The target is a STAS/SEC14 domain-containing protein from Photobacterium.

Target sequence: MLTMINLDIENAVAFSIDSKVTEDDMKRILLDAQAKTELHGKVVIFEQIENFDGIEFSALLEEVRYLFHAGISHVAKVAVVADKKWIEKIVKVEDKLFRKIDIKFFLPEEKDQAITFLKQQ

Starting nanobody, numbered sequentially along the chain: QVQLQESGGGLVQAGGSLRLSCAASGTLDNILSRGWYRQAPGKEREFVAAILWNGILFYADSVKGRFTISRDNAKNTVYLQMNSLKPEDTAVYYCAVLEADIDDDDLTEYWGQGTQVTVSS

Folding the sequences together gives this model.
């Protein structure tokens, strides 16, 4: 289940993942990302993972298409809040595709530090 | 330029097995995913299975446990082992490759011409 989050950061795309990420979930995330990129030029991403039961292949394709069409340079920072068991899987994927993006991983108890990271230049 | 050639389709009785192959020619340095789709008469093309650059596997729910995707990097070939075939698996099977040049922010999809699989009852 996807839940959009409202952070006190105007250019933040923030959401929580609980269970499986579907194509429709990804499209909702990317619609918000597109709107905020249009308004602010760059976005920051806040991704909170409560529980991860995989991602549909079509959702992964939508994410990849967004990154290549919108340009990776429009994503300034990414904060991922997740239990340690999920971080290892994400690091393997994110490191290769996002070498121009400042990505940091935070444990659930470090949520305030994640928000501080997204506010920094 | 990548060119794709499927082989291994044919007629088989229900409960039987087939192994599809998809050989790729050309440069493979930028391959993000390799996979299989299928299209039955009167239906839309649907996802079957994929393997990512980092070895992560995806399967459609309808084939999970019966089909296995694998690759031989030395031969630039991806395989689909199809076991316990059902009449519902009857379709044209297409090989697909997603290539991404991260330096040029460019995605390209390559498709094979398809190979017929027919499962008789």
């Amino acid at each position: 289940m996807l839940t959009m989050i409202n952070l006190d950061i105007e250019n933040a795309v923030a959401f929580s993942i609980d269970s499986k990420v579907t194509e429709d979930d990804m499209k909702r995330i990317l619609l918000d990302a597109q709107a905020k990129t249009e308004l602010h030029g760059k976005v920051v991403i806040f991704e909170q993972i409560e529980n991860f039961d995989g991602i549909e292949f079509s959702a992964l394709l939508e994410e990849v298409r967004y990154l290549f069409h919108a340009g990776i340079s429009h994503v300034a920072k990414v904060a991922v809040v997740a239990d340690k068991k999920w971080i290892e899987k994400i690091v393997k994927v994110e490191d290769k595709l996002f070498r121009k993006i400042d990505i940091k991983f935070f444990l659930p108890e470090e949520k305030d530090q994640a928000i501080t990271f997204l506010k920094q230049q | 330029q990548v060119q794709l050639q499927e082989s291994g389709g044919g007629l088989v009785q229900a409960g039987g097995s087939l192994r599809l192959s998809c050989a790729a020619s050309g440069t493979l340095d930028n391959i993000l995913s390799r996979g299989w789709y299928r299209q039955a008469p009167g239906k839309e093309r649907e996802f079957v299975a994929a393997i990512l650059w980092n070895g992560i596997l995806f399967y459609a729910d309808s084939v999970k446990g019966r089909f296995t995707i694998s690759r031989d990097n030395a031969k630039n070939t991806v395989y689909l082992q199809m076991n316990s075939l059902k009449p519902e698996d009857t379709a044209v099977y297409y090989c697909a490759v997603l290539e991404a040049d991260i330096d040029d922010d460019d995605l390209t999809e390559y498709w094979g011409q398809g190979t017929q699989v027919t499962v008789s009852s």

Every structure we discuss is computed, and every effect on binding is judged from those models rather than measured.

It is the F58Y/D101S variant whose binding we assess first, and that binding is predicted to be far weaker than that of the starting design, our reference. In the binder's CDR2, Tyr58 lies against the target's Ile55, Phe57 and Leu60, just as Phe58 does. In CDR3, position 101 only grazes target Phe68 either way. Binder Trp53 trades its packing on Lys96 for a hydrogen bond to Asp95. A hydroxyl may be unwelcome in the greasy patch around position 58, but we cannot separate the two replacements.

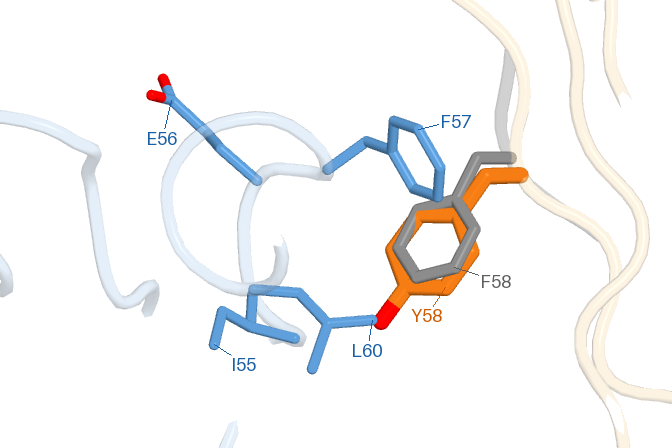
F58Y beside target Ile55, Glu56, Phe57 and Leu60, with the old side chain gray, the new one orange and the target's residues blue. Dashes in these pictures mark polar contacts in a single prediction; the text goes by what most predictions agree on, which may be fewer bonds.

Binding-wise, the N30D variant is predicted to be essentially unchanged. Asn30, in the binder's CDR1, has no lasting contact with the target, and Asp30 just brushes target Lys96. The charges are complementary, but so faint an encounter apparently adds little. We keep the reference.

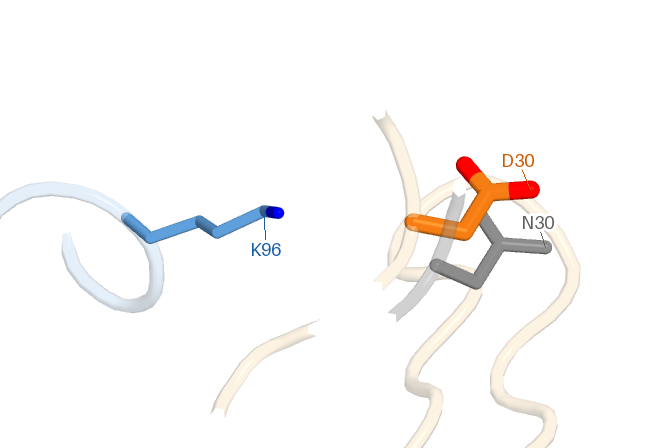
N30D with target Lys96.

If we introduce S33R and I102M, what we expect is much looser binding. In the reference, Ser33 of CDR1 rests on target Phe57, and Ile102 of CDR3 on target Phe68. The variant cannot be placed reliably on the target, so we have no new contacts to read. A long, charged arginine could be awkward in the space serine fills, though the methionine may also contribute.

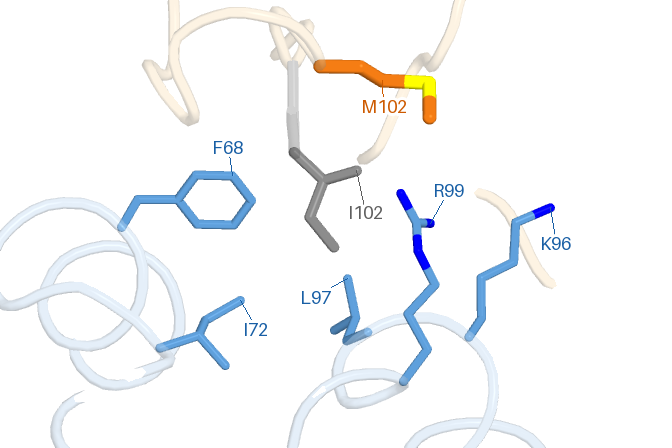
I102M laid onto the earlier design's pose, with target Phe68, Ile72, Lys96, Leu97 and Arg99.

Next we assess the L52Y/F58L variant, and its predicted binding is far weaker than that of the reference. Both CDR2 residues normally touch target Leu60, and Phe58 also covers Ile55 and Phe57. With one enlarged and the other stripped of its ring, no dependable binding arrangement emerges. Both new side chains can pack against nonpolar surfaces, which suggests that shape matters here too.

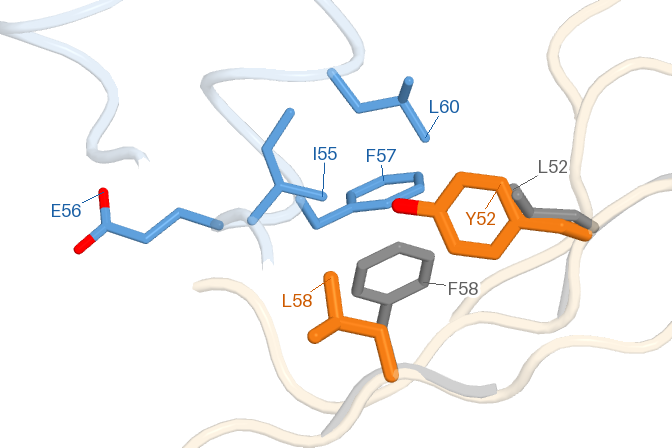
L52Y and F58L laid onto the earlier design's pose, with target Ile55, Glu56, Phe57 and Leu60.

As for binding, the L107F variant is predicted to stay about level. Leu107, in CDR3, lies across Val64, Arg65 and Phe68 on a target helix. Phenylalanine keeps Val64 and Phe68 but lets go of Arg65. The ring seems to offer nothing beyond what leucine supplies, and leucine stays.

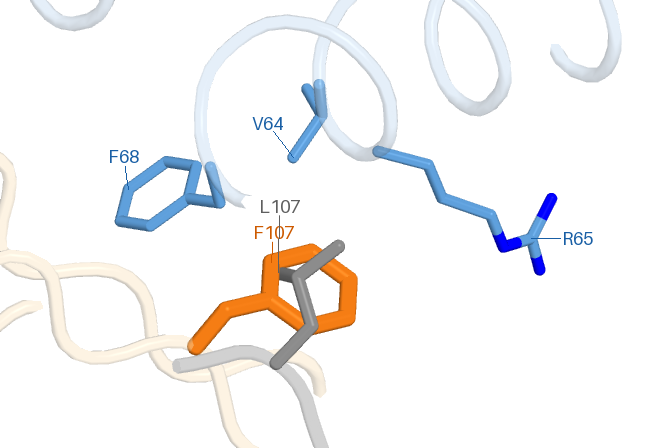
L107F with target Val64, Arg65 and Phe68.

If we introduce N54F and D101N, the prediction is much looser binding. Binder Asn54, in CDR2, only skims target Val93, and Asp101 only skims Phe68, yet the variant has no trustworthy placement. Those slight contacts do not explain so large a loss. The added ring or the removed charge might disturb the binder's own loops.

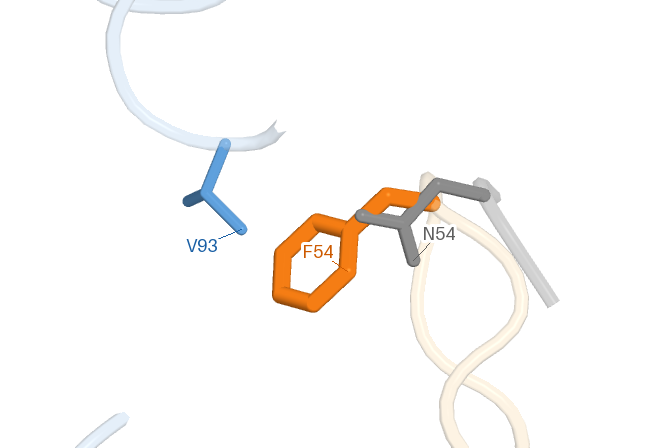
N54F laid onto the earlier design's pose, with target Val93.

It is the F58L/L98S variant that we assess now, and its modelled binding is far weaker than that of the reference. Phe58 again gives up the ring that spans target Ile55, Phe57 and Leu60, while Leu98 of CDR3, only lightly touching target Leu61, becomes small and polar. The complex is too uncertain to interpret. Both variants carrying Leu58 fare badly, which hints that the ring matters, although each has a second replacement.

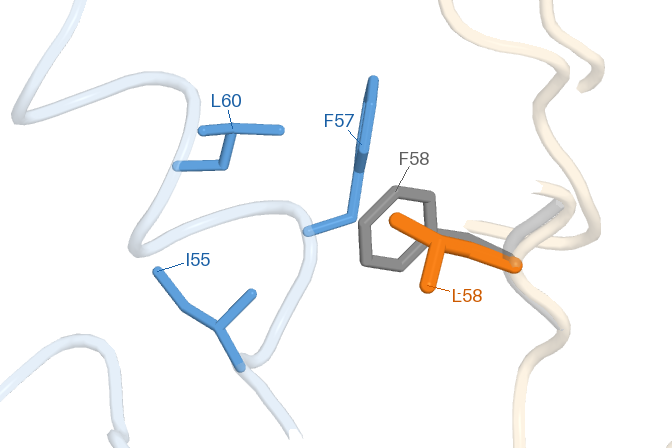
F58L laid onto the earlier design's pose, with target Ile55, Phe57 and Leu60.

Binding-wise, the L52Y/E109Y variant is predicted to be severely impaired. Binder Leu52 normally sits on target Leu60, and Glu109, in CDR3, forms a salt bridge with target Arg65. Tyrosine is bulkier than the first and lacks the charge of the second. Either could account for the absence of a convincing complex.

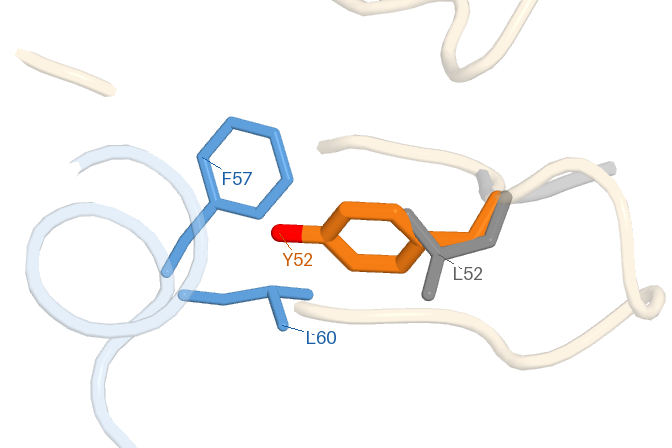
L52Y laid onto the earlier design's pose, with target Phe57 and Leu60.

If we introduce S33I, what we see in the prediction is tighter binding. Like serine, Ile33 touches target Phe57, but it offers the ring a branched hydrocarbon surface in place of a hydroxyl, plausibly a better match. Elsewhere, binder Leu32 gains packing on Phe68, Asp105 gains packing on Ile72, and Trp53 forms a hydrogen bond to Asp95, so the benefit may extend across the interface. This variant becomes the reference.

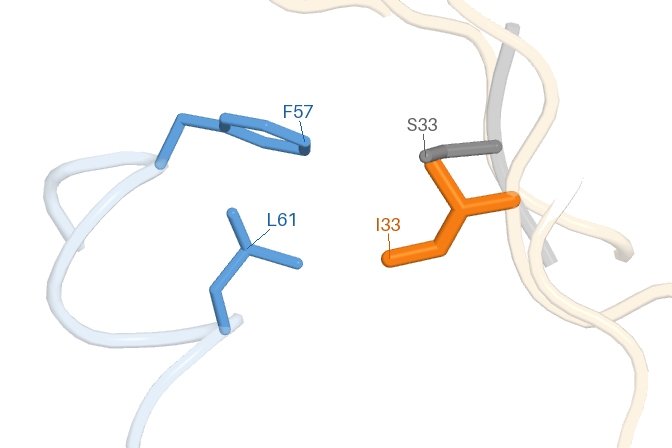
S33I with target Phe57 and Leu61.

On that background we assess the L52F variant, whose predicted binding is weaker than that of the reference. Phe52 keeps target Leu60 and also reaches Phe57, and binder Asp106 gains a backbone hydrogen bond with Phe68. However, Leu32 loses its packing on Lys96, Trp53 its hydrogen bond to Asp95, and Ile102 its backbone hydrogen bond to Lys100. The larger ring appears to gain local contact by shifting the binder at a cost elsewhere.

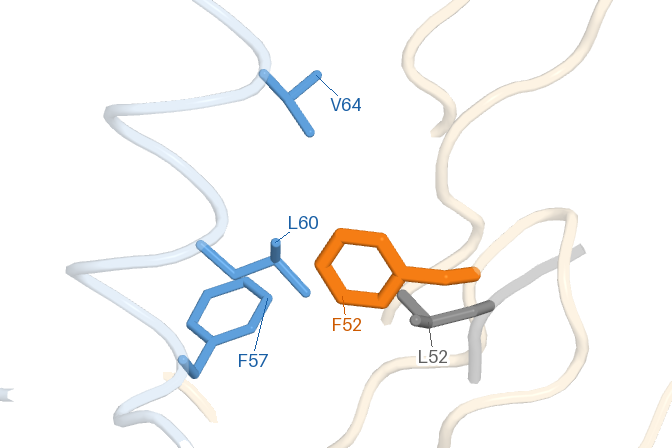
L52F with target Phe57, Leu60 and Val64.

In terms of binding, the L52R variant is predicted to be badly impaired. A long, charged side chain replaces the leucine that meets target Leu60, and the binder no longer finds a credible position. Taken with the phenylalanine result and the paired tyrosine variants, this suggests that position 52 suits a nonpolar side chain of about leucine's size.

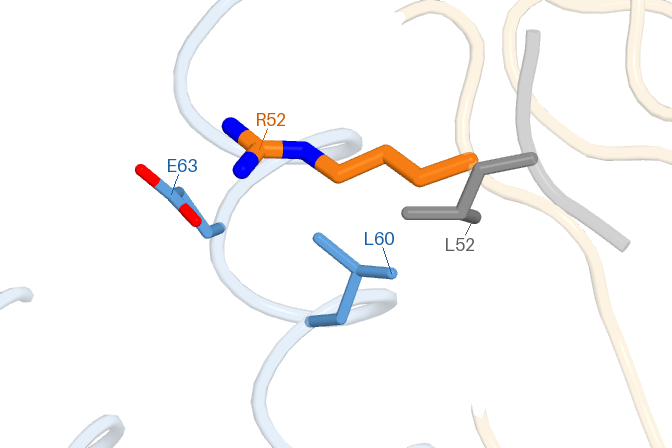
L52R laid onto the earlier design's pose, with target Leu60 and Glu63.

If we introduce I102F, we can expect tighter binding. Binder Ile102 packs against target Phe68 and Lys100, whereas Phe102 packs against Phe68, Lys96 and Arg99. The backbone hydrogen bond to Lys100 survives. A broad ring can meet both another aromatic and the hydrocarbon stems of basic side chains, which probably outweighs two losses: the bond from binder Trp53 to Asp95, and the packing of binder Ile56 on Val93. We carry Phe102 forward with Ile33 as the reference.

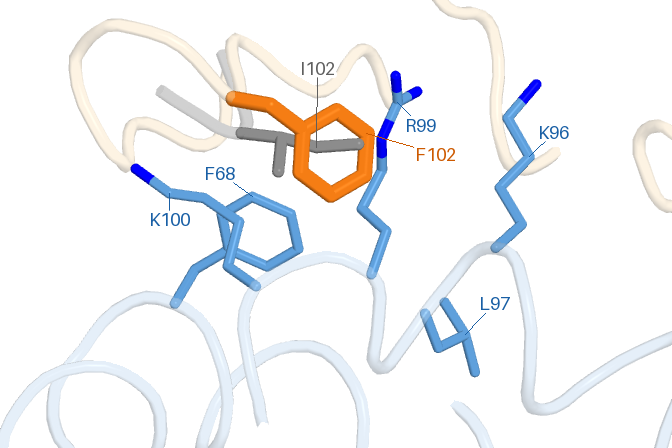
I102F with target Phe68, Lys96, Leu97, Arg99 and Lys100.

It is the L32E/A50I variant we turn to next, and its computed binding is far weaker than that of the reference. Leu32, in CDR1, rests on target Phe68 and Lys96, and Ala50, in CDR2, on Phe57. The variant yields no reliable complex. Glutamate might pair with the lysine, but it would also put a charge beside an aromatic ring, and isoleucine may crowd a spot that alanine fits. We cannot say which matters more.

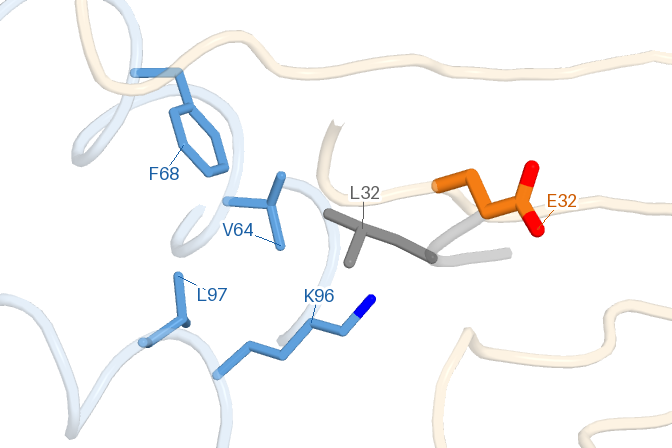
L32E laid onto the earlier design's pose, with target Val64, Phe68, Lys96 and Leu97.

Binding-wise, the L107P/E109Q variant is predicted to be greatly impaired. Of leucine's partners, target Val64, Arg65 and Phe68, Pro107 retains only Phe68. Neutral Gln109 merely brushes Arg65, where glutamate makes a salt bridge. Binder Asp105 also loses Ile72 and its salt bridge with Lys100, and Trp53 loses Val93. Both replacements thus reduce contact with the same helix, and proline's rigid backbone may additionally reshape CDR3.

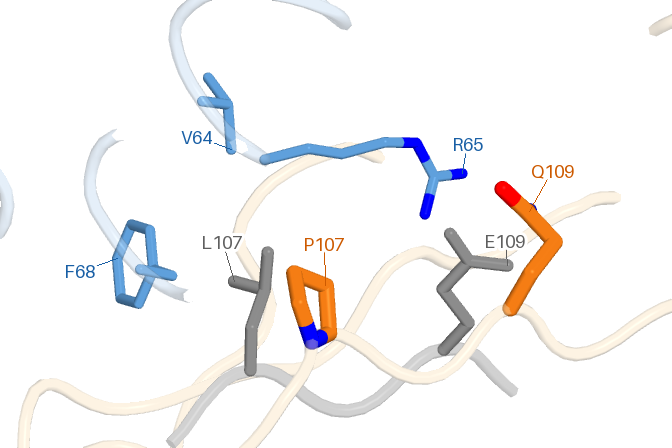
L107P and E109Q with target Val64, Arg65 and Phe68.

If we introduce N30D and D105T, the models show us tighter binding. Where Asn30 has no regular partner, Asp30 now forms salt bridges with target Lys96 and Arg99. In CDR3, Thr105 gives up aspartate's salt bridge with Lys100 but keeps Ile72 and adds Phe68, neighbors that should suit its methyl group. Binder Asp103 takes over the pairing with Lys100, while Phe102 gains Leu97 and loses its backbone hydrogen bond.

Remember that N30D alone makes little difference in the starting design. The gain could come from threonine, from aspartate in its new surroundings, or from both. The pair goes into the reference.

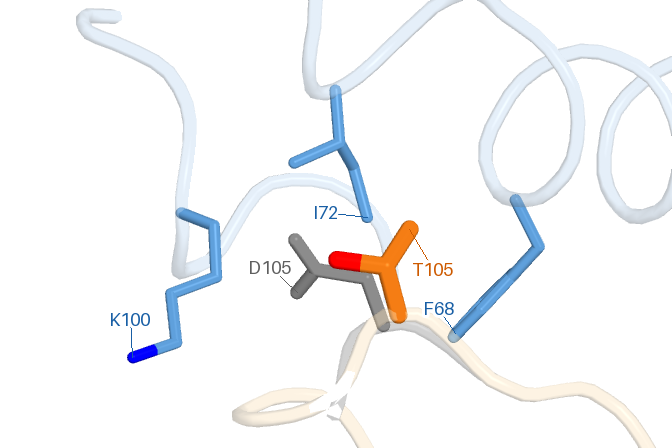
D105T with target Phe68, Ile72 and Lys100.

We now assess the R34M variant, and its predicted binding is on par with that of the reference. Neither arginine nor methionine at this CDR1 position keeps up any contact with the target, which is presumably why removing the charge matters so little. We retain Arg34.

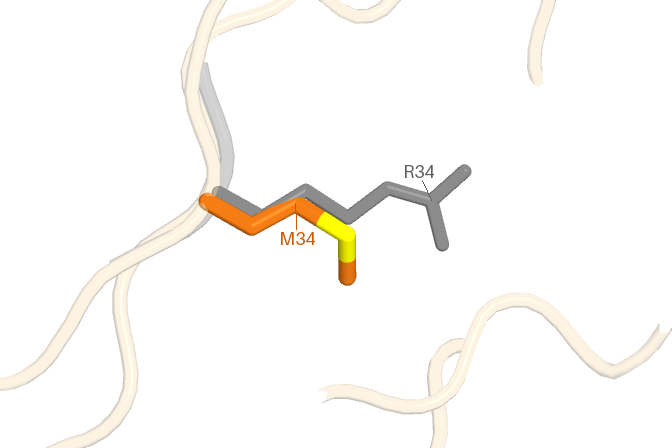
R34M, with no target residue close enough to be drawn.

As for binding, the L107F variant of this reference is predicted to be impaired. This time the ring keeps target Arg65 and Phe68 and reaches His69, but leaves Val64, and binder Thr105 loses its contact with Phe68. The same replacement is neutral in the starting design, so the altered CDR3 may have less room for it. In neither setting does phenylalanine preserve all of leucine's contacts.

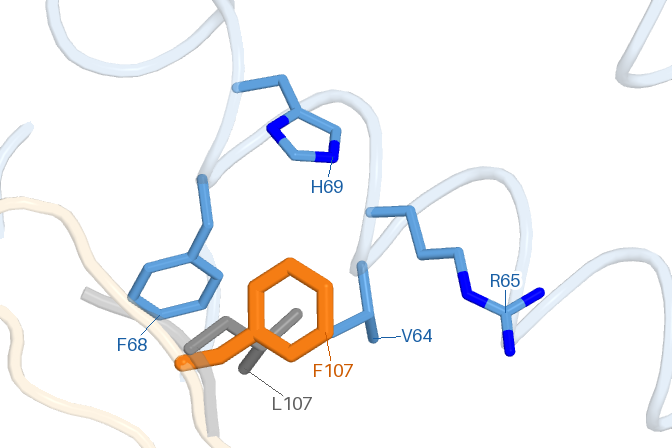
L107F with target Val64, Arg65, Phe68 and His69.

The best design overall therefore carries N30D, S33I, I102F and D105T. It is predicted to bind far better than the starting nanobody, with a confidently modelled interface.

Final sequence: QVQLQESGGGLVQAGGSLRLSCAASGTLDDILIRGWYRQAPGKEREFVAAILWNGILFYADSVKGRFTISRDNAKNTVYLQMNSLKPEDTAVYYCAVLEADFDDTDLTEYWGQGTQVTVSS

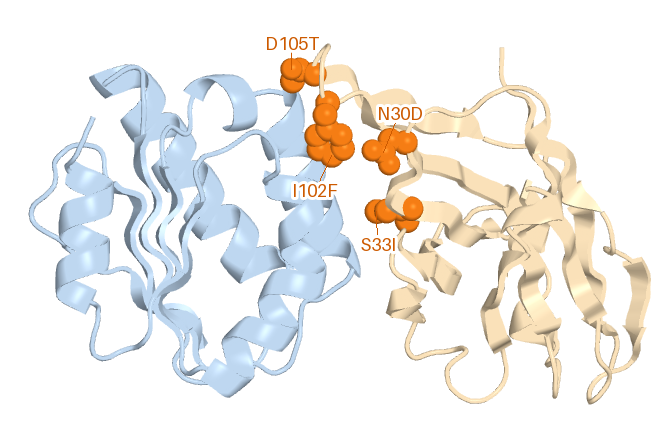
The whole final complex, with the target pale blue, the binder pale orange and the side chains that differ from the start as orange spheres.

So what does this target want from a binder? The predictions favor well-fitted nonpolar side chains around two of its helical aromatics. Target Phe57 is met by binder Ile33, Ala50, Phe58 and the framework's Phe47, with Leu52 and Phe58 covering nearby Leu60. Target Phe68 is met by Ala100, Phe102, Thr105 and Leu107. The clearest single preferences are a branched hydrophobic residue at 33, an aromatic ring at 102, and leucine at 52 and 107.

Alongside these, binder Trp53 lies on target Val93, Lys96 and Leu97, Leu32 packs on Lys96, and Asn54 hydrogen-bonds to the backbone of Lys92. The favored design also answers the target's basic residues with acidic ones: Asp30 for Lys96 and Arg99, Asp103 for Lys100, and Glu109 for Arg65.

The predictions argue against extra bulk or positive charge at 52, and against a ring at 107 in the final design. With less certainty, because these replacements come in pairs, they discourage changing Phe58 or Asp101, putting charge at 32 or 33, enlarging 50 or 54, placing proline at 107, and neutralizing Glu109. In these models, an added contact tends to pay only when the rest of the interface can accommodate it.